# Designing a minibinder against ribosomal protein L29

The target is 50S ribosomal protein L29, a component of the large ribosomal subunit, from an unclassified member of the Acidobacteriota.

Target sequence, possibly one domain of the protein: MGFMGGSAPAMASQICEGFILVSLATLKGLTPAELNMLRVEVEKLLREVRATTPAGDDAPANQVRNRKIARLSSAMQVVSSKLVTRS

Starting minibinder, 91 residues: SNPEEVFKKALNYLKKLLKKYPIPQIAHILYVVSQVSIAFKRGELSKKETIRDLNPVINAIKDVIEEHPEIPPKDLERLIEILEEIKELLQ

In silico complex, binder last:
Amino acid sequence: MGFMGGSAPAMASQICEGFILVSLATLKGLTPAELNMLRVEVEKLLREVRATTPAGDDAPANQVRNRKIARLSSAMQVVSSKLVTRS
Amino acid sequence: SNPEEVFKKALNYLKKLLKKYPIPQIAHILYVVSQVSIAFKRGELSKKETIRDLNPVINAIKDVIEEHPEIPPKDLERLIEILEEIKELLQ
Repeated sequence: MGFMGGSAPAMASQICEGFILVSLATLKGLTPAELNMLRVEVEKLLREVRATTPAGDDAPANQVRNRKIARLSSAMQVVSSKLVTRS
Repeated sequence: SNPEEVFKKALNYLKKLLKKYPIPQIAHILYVVSQVSIAFKRGELSKKETIRDLNPVINAIKDVIEEHPEIPPKDLERLIEILEEIKELLQ
């Protein structure tokens, strides 16, 4: 298995926190099965972050949430694109 | 300039930044830009795909500006300028 971070859940967590960037180039080493595993974990985290609702006047917390959503959404798009092209 | 020369400029600048500010986010950005550069050079990425891969990198650099006030913002803004130049050349 070639997951950055050691596992699909760990990689998804580090994508969420901004420590791993997903690109077509960097996903080149993952098999379709590994890409699907990553997709599932990223999708799970995206759902969890979207369910989190900071107080409306807590601008820093809302900014953190928005950055996490942006990172996970970007990763979903790239992983899905790579799965369609069969790497 | 051609895109490959500007990629080399970006990579050299990133190596310098990492030496000066040894944080994992900069190390990872260097790794990703290196991999995008290699894939583009090999013809494995189209111009459009290369631009798409660079957009999250630019956003990550903006996050570093925000999260690391100890780093002069213009050092990181200079990197963004170099990456935007690559995107412009690829359009």

The site on the target includes a largely hydrophobic loop from G18 to S23, a helical stretch from L24 to K28, and a helix face running from the positively charged R67 and R71 to V78 and S81. The binder meets it with helices 2 and 3.

All the structures here, and all the effects on binding, are computational estimates rather than measurements. Each round makes one or two substitutions in the parent, the best design so far, and is judged against it.

## The two contact helices

Is Q to L at position 35 favourable or unfavourable for binding? Neither; the prediction looks neutral. On binder helix 2, Q35 only grazes target A25 and T26, while leucine rests against T26. A nonpolar side chain can suit threonine's methyl group, but this contact appears to add little, and the parent keeps glutamine.

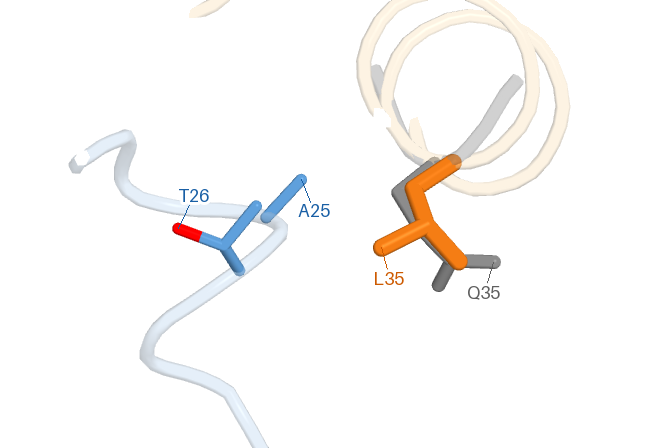
Q to L at position 35 beside target A25 and T26, with the old side chain in gray, the new one in orange and target residues in blue. Each close-up shows one of several predicted models, with close polar atoms joined by dashes; only those that persist from model to model count as bonds in the text.

Gain, loss or no change from H to L at position 28 with E to W at position 66? A predicted loss. H28, on binder helix 2, lies against target M4, F19, I20 and L21 and hydrogen bonds to the L21 backbone. Leucine touches only L21, and its side chain cannot hydrogen bond. On helix 3, tryptophan trades the salt bridge to target R67 for packing against target Q63 and R67.

Binder D63 picks up a bridge to R67, but binder Q25, Y31 and E67 lose their links to target F19, M4 and R71, respectively. Either substitution could be responsible, and neither is kept.

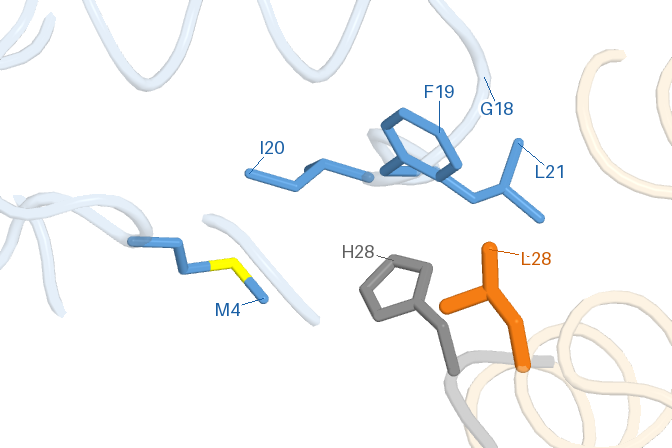
H to L at position 28, with target M4 and G18 through L21.

Would R to Y at position 52 be a step backward for this binder? No, it is a predicted step forward. The arginine, on helix 3, hardly reaches target L24 and S81, whereas tyrosine settles against L24 and V78. Its ring probably covers these hydrophobic side chains better than a flexible, charged residue can. Y52 joins the parent.

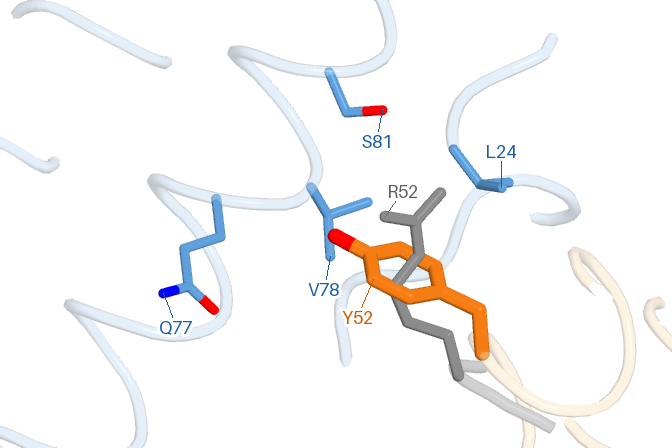
R to Y at position 52, with target L24, Q77, V78 and S81.

## Along the target loop

What does Q to I at position 25 do to affinity for the target? It lowers the predicted affinity. Q25, on binder helix 2, leans on target F19, but isoleucine merely brushes G18 and F19. Binder P24 and H28 lose touch with F19 too. The shorter, branched side chain may fit this spot poorly despite being more hydrophobic, and Q25 stays.

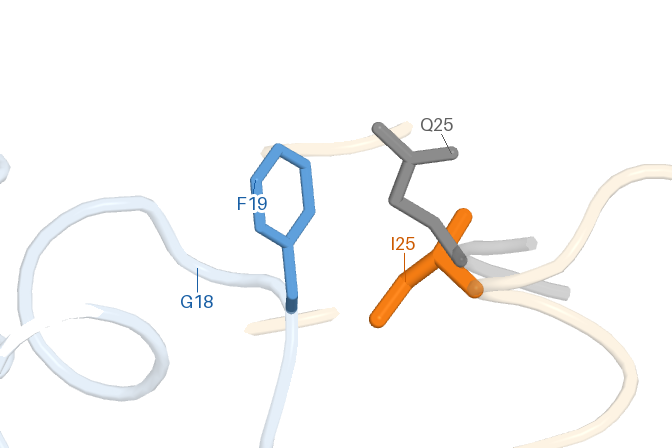
Q to I at position 25, with target G18 and F19.

Is H to E at position 28 favourable or unfavourable? It is strongly favourable for predicted binding, and E28 is carried forward. Like the parent's histidine, glutamate lies along target F19, I20 and L21 and hydrogen bonds to the L21 backbone, so the contacts do not explain the gain. A carboxylate might accept that hydrogen bond more effectively, but this is conjecture.

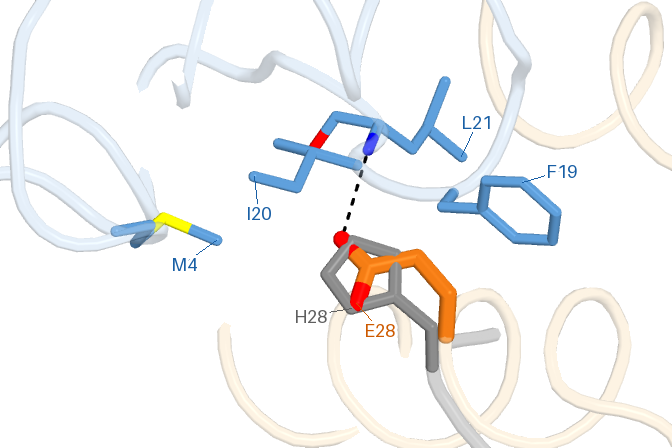
H to E at position 28, with target M4, F19, I20 and L21.

Does D to K at position 53 bring a gain, a loss or no change? A large computed loss. D53, on binder helix 3, sits against target S23 and L24 and hydrogen bonds to the backbone of L24 and A25. A target helix begins here, and the free amide groups at a helix's start suit a short, negative side chain. Lysine is long, positive and unable to accept such bonds. That is a likely cause, although the variant cannot be placed reliably on the target. D53 remains.

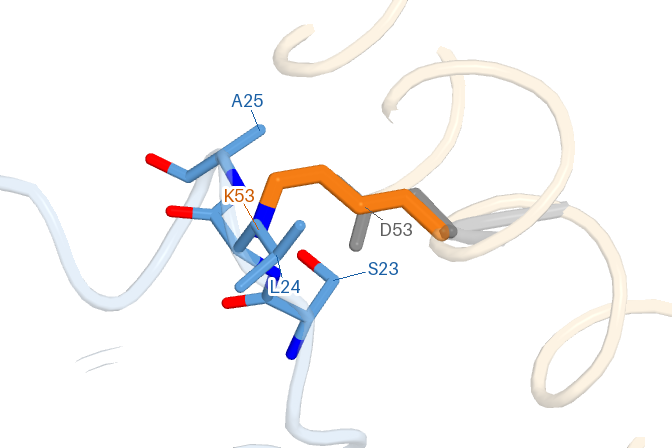
D to K at position 53, overlaid on the parent's pose, with target S23, L24 and A25.

Would E to N at position 28 with E to K at position 66 set the binder back? Yes, predicted binding worsens sharply. In the parent, E28 holds the target loop and E66 pairs with target R67; the variant has no dependable modelled position. Asparagine is shorter and uncharged, and lysine would bring positive charge toward arginine. Either could do harm, and both are dropped.

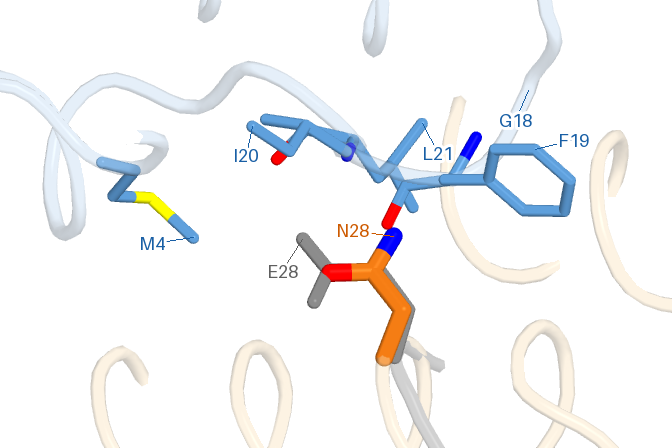
E to N at position 28, with target M4 and G18 through L21.

How does P to Y at position 56 affect affinity? It greatly lowers the computed affinity. P56, on binder helix 3, makes only glancing contact with target L21, V22 and S74. Tyrosine presses against these and S23, and hydrogen bonds to the V22 backbone. However, binder Y52 loses a hydrogen bond to the target Q77 backbone, and binder V57 comes away from L21. The bulky ring may make its contacts at its neighbours' expense. The parent keeps proline.

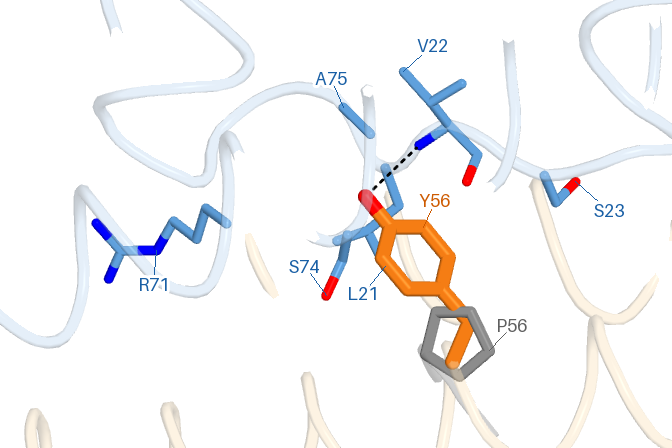
P to Y at position 56, with target L21, V22, S23, R71, S74 and A75.

Does E to Y at position 28 favour or disfavour binding? It strongly disfavours predicted binding, so E28 stays. Glutamate's fit along target F19 to L21 gives way to a complex too uncertain to interpret. Taken with histidine, and more tentatively with the paired leucine and asparagine variants, this suggests that the position needs a hydrogen-bonding group with a particular reach, perhaps helped by negative charge.

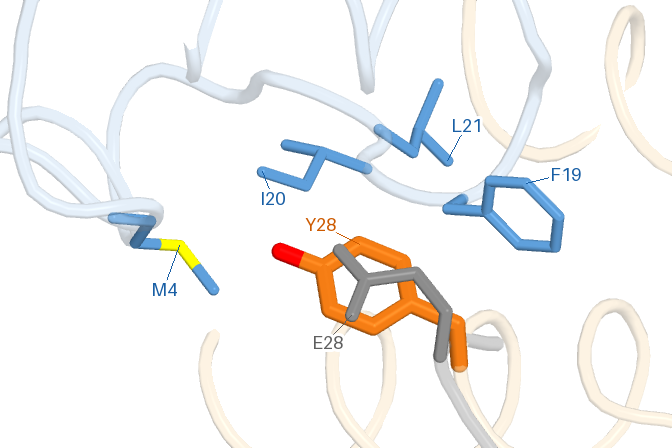
E to Y at position 28, with target M4, F19, I20 and L21.

## Between the loop and the target helices

Gain, loss or no change from A to Y at position 60 with D to M at position 63? A predicted gain, and both enter the parent. On binder helix 3, A60 touches only target L21; tyrosine retains that contact, reaches G18 and hydrogen bonds to its backbone. Binder D63 touches target R67 and forms a salt bridge with R71, while methionine gives up the bridge and lies across R67, A70 and R71. Arginine's hydrocarbon stem can accommodate such a nonpolar partner.

Elsewhere, binder Y31 meets target T26 and binder Q25 leaves target F19. This round cannot divide the credit between the substitutions.

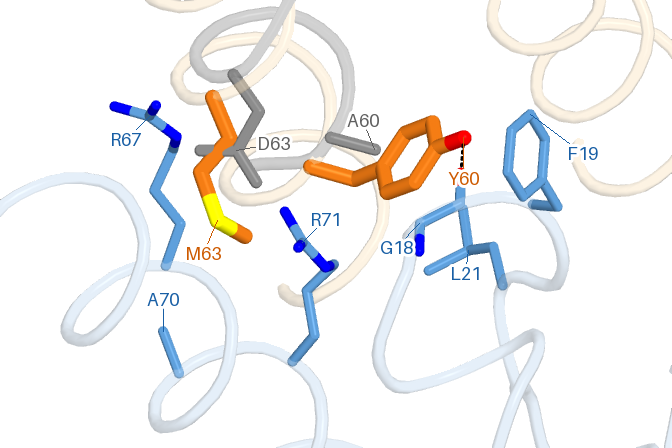
A to Y at position 60 and D to M at position 63, with target G18, F19, L21, R67, A70 and R71.

Would A to V at position 39 with D to Y at position 53 be a step backward? Yes, a long one in the prediction. A39, on binder helix 2, just skims target A25, and D53 bonds to the backbone of target L24 and A25. No trustworthy arrangement emerges for the variant. Losing aspartate is the natural suspect, given the lysine result, but valine could also crowd the site. Neither is kept.

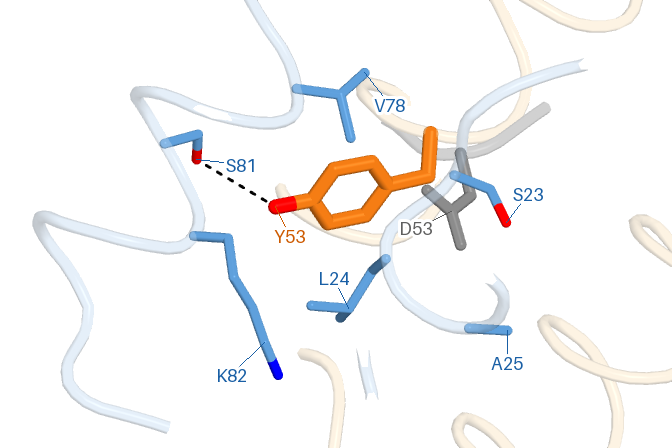
D to Y at position 53, with target S23, L24, A25, V78, S81 and K82.

What do N to E at position 12 and P to L at position 56 do to affinity? They leave the predicted affinity about the same. Position 12, on binder helix 1, has no lasting target contact either way. Leucine replaces proline's light touches with packing on target S23 and V78, and binder E44 adds packing on target K28. In exchange, binder Y52 loses its hold on target Q77 and S81, and binder M63 leaves target A70. As with tyrosine, enlarging position 56 seems to disturb neighbours, though here without a net cost. The parent is unchanged.

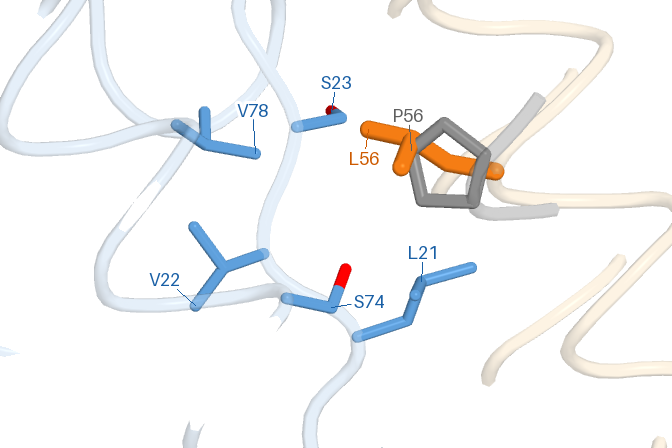
P to L at position 56, with target L21, V22, S23, S74 and V78.

Is Y to E at position 31 with V to H at position 32 favourable or unfavourable? The pair is predicted to be very unfavourable and is discarded. On binder helix 2, Y31 rests on target T26, and V32 on L21 and T26. The new contacts are unknown because the variant's placement is unreliable. Putting charged or polar groups against this largely nonpolar patch plausibly strips them of water without supplying partners.

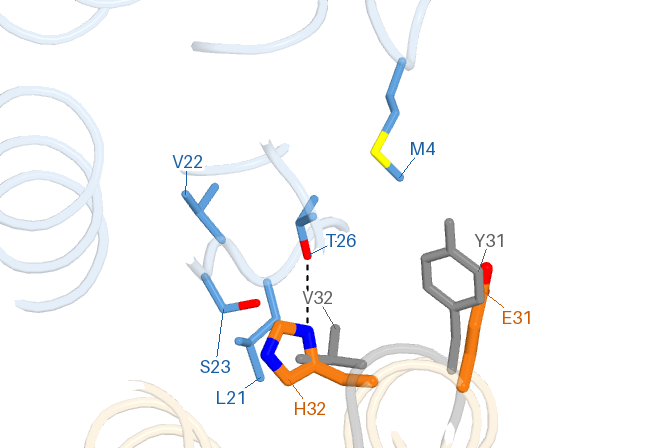
Y to E at position 31 and V to H at position 32, with target M4, L21, V22, S23 and T26.

## The arginine patch and the rim

Do E to D at position 44 and M to Q at position 63 give a gain, a loss or no change? Essentially no computed change. In a binder loop, the shorter aspartate loses E44's salt bridge to target K28. Glutamine gives up methionine's contact with target A70, but still lies along R67 and R71 and hydrogen bonds to R71 and the R67 backbone. The effects may cancel, or each may be small. The parent stands.

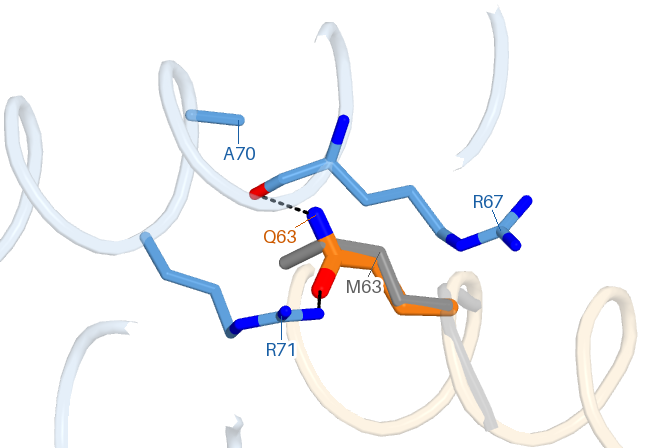
M to Q at binder position 63, with target R67, A70 and R71.

Would D to P at position 53 with E to Y at position 67 move the binder backward? Yes, modelled binding is far worse, and the pair is dropped. With no credible placement for the variant, any explanation is an inference. Proline cannot reproduce aspartate's bonds to target L24 and A25 and may distort binder helix 3, while tyrosine cannot replace E67's salt bridges to target R67 and R71.

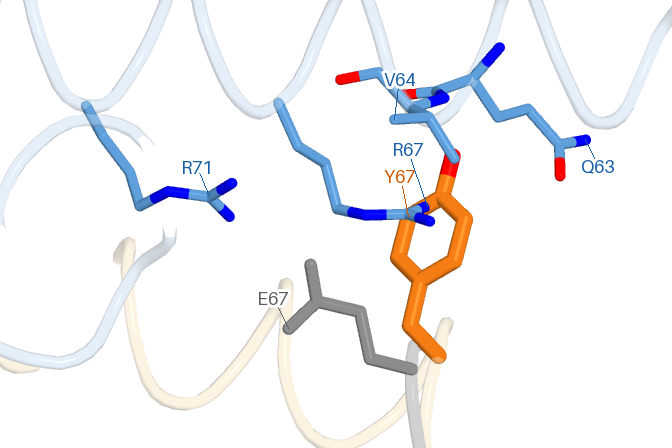
E to Y at binder position 67, overlaid on the parent's pose, with target Q63, V64, R67 and R71.

What happens to affinity with V to S at position 32 and M to W at position 63? It is predicted to fall steeply. The parent's V32 covers target L21 and T26, and its M63 spans target R67, A70 and R71; where the replacements sit is uncertain. Serine offers less nonpolar surface, and tryptophan may be too bulky beside the arginines. Their effects cannot be separated, and neither is retained.

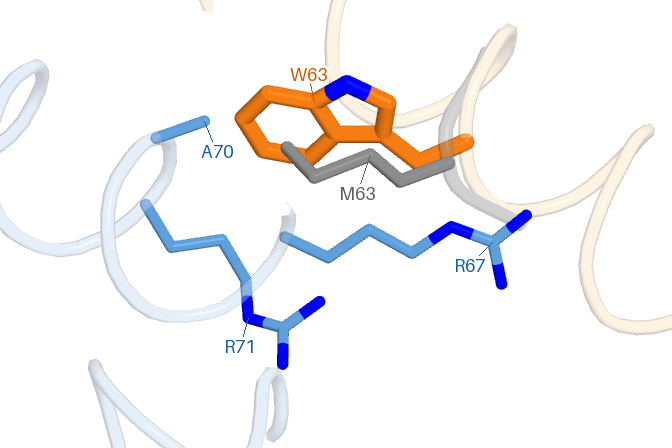
M to W at binder position 63, with target R67, A70 and R71.

Is E to N at position 44 favourable or unfavourable for binding? Neither; it is computed to be about neutral. The binder loop again loses its salt bridge to target K28. Meanwhile, binder Q35 gains a hydrogen bond to K28, and binder R42 no longer holds its positive charge near that lysine. These adjustments may offset the loss. The parent keeps E44.

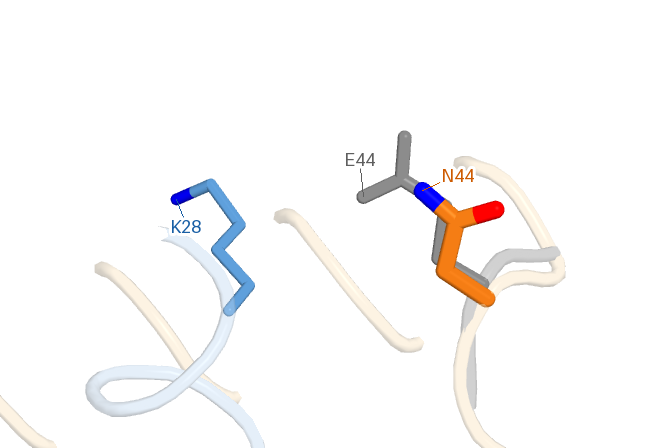
E to N at position 44, with target K28.

Would Y to F at position 60 be a step backward? No, the prediction is more like standing still. Removing the hydroxyl removes the hydrogen bond to the target G18 backbone, but the ring still rests on G18 and L21. Whatever this position contributes therefore probably comes from packing. Y60 stays.

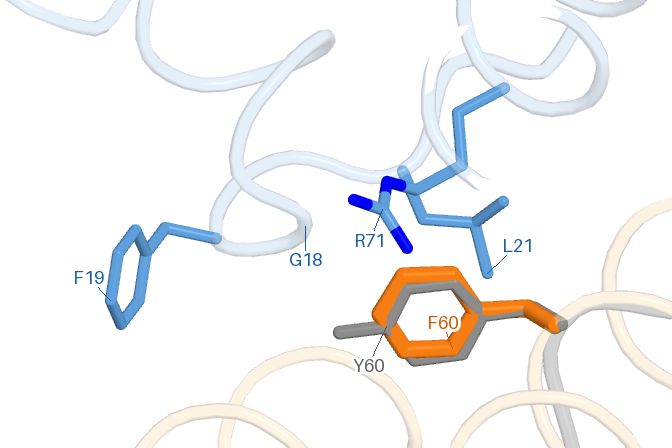
Y to F at position 60, with target G18, F19, L21 and R71.

## The whole interface

The best design carries H to E at position 28, R to Y at position 52, A to Y at position 60 and D to M at position 63. Its predicted binding is far better than the starting design's, and its interface is modelled with confidence.

Final sequence: SNPEEVFKKALNYLKKLLKKYPIPQIAEILYVVSQVSIAFKRGELSKKETIYDLNPVINYIKMVIEEHPEIPPKDLERLIEILEEIKELLQ

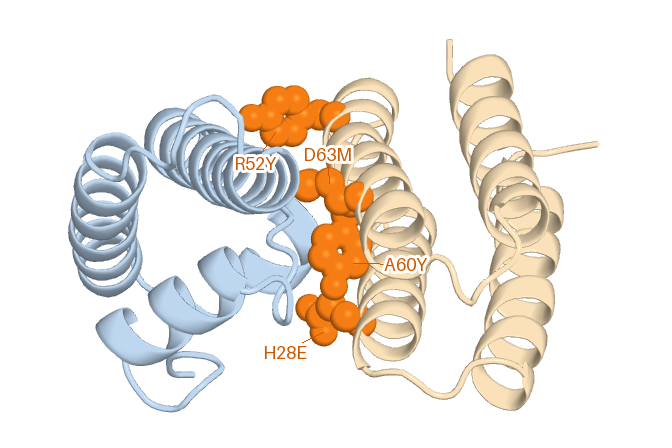
The final complex, with the target in pale blue, the binder in pale orange and side chains that differ from the start as orange spheres.

The predictions favour a binder that grips the target's backbone with glutamate at position 28 and aspartate at 53. Around these, they favour packing: tyrosine at 52 over target L24 and V78 and, on evidence from a paired substitution, an aromatic ring at 60 together with methionine at 63, where glutamine also seems tolerated. Binder Y31, V32, E66 and E67 look worth preserving, although none is tested alone. Positions 35 and 44 appear more forgiving.

The predictions argue against replacing either backbone-binding carboxylate, putting isoleucine at binder position 25 or tyrosine at 56, and making the contact with target L21 and T26 more polar.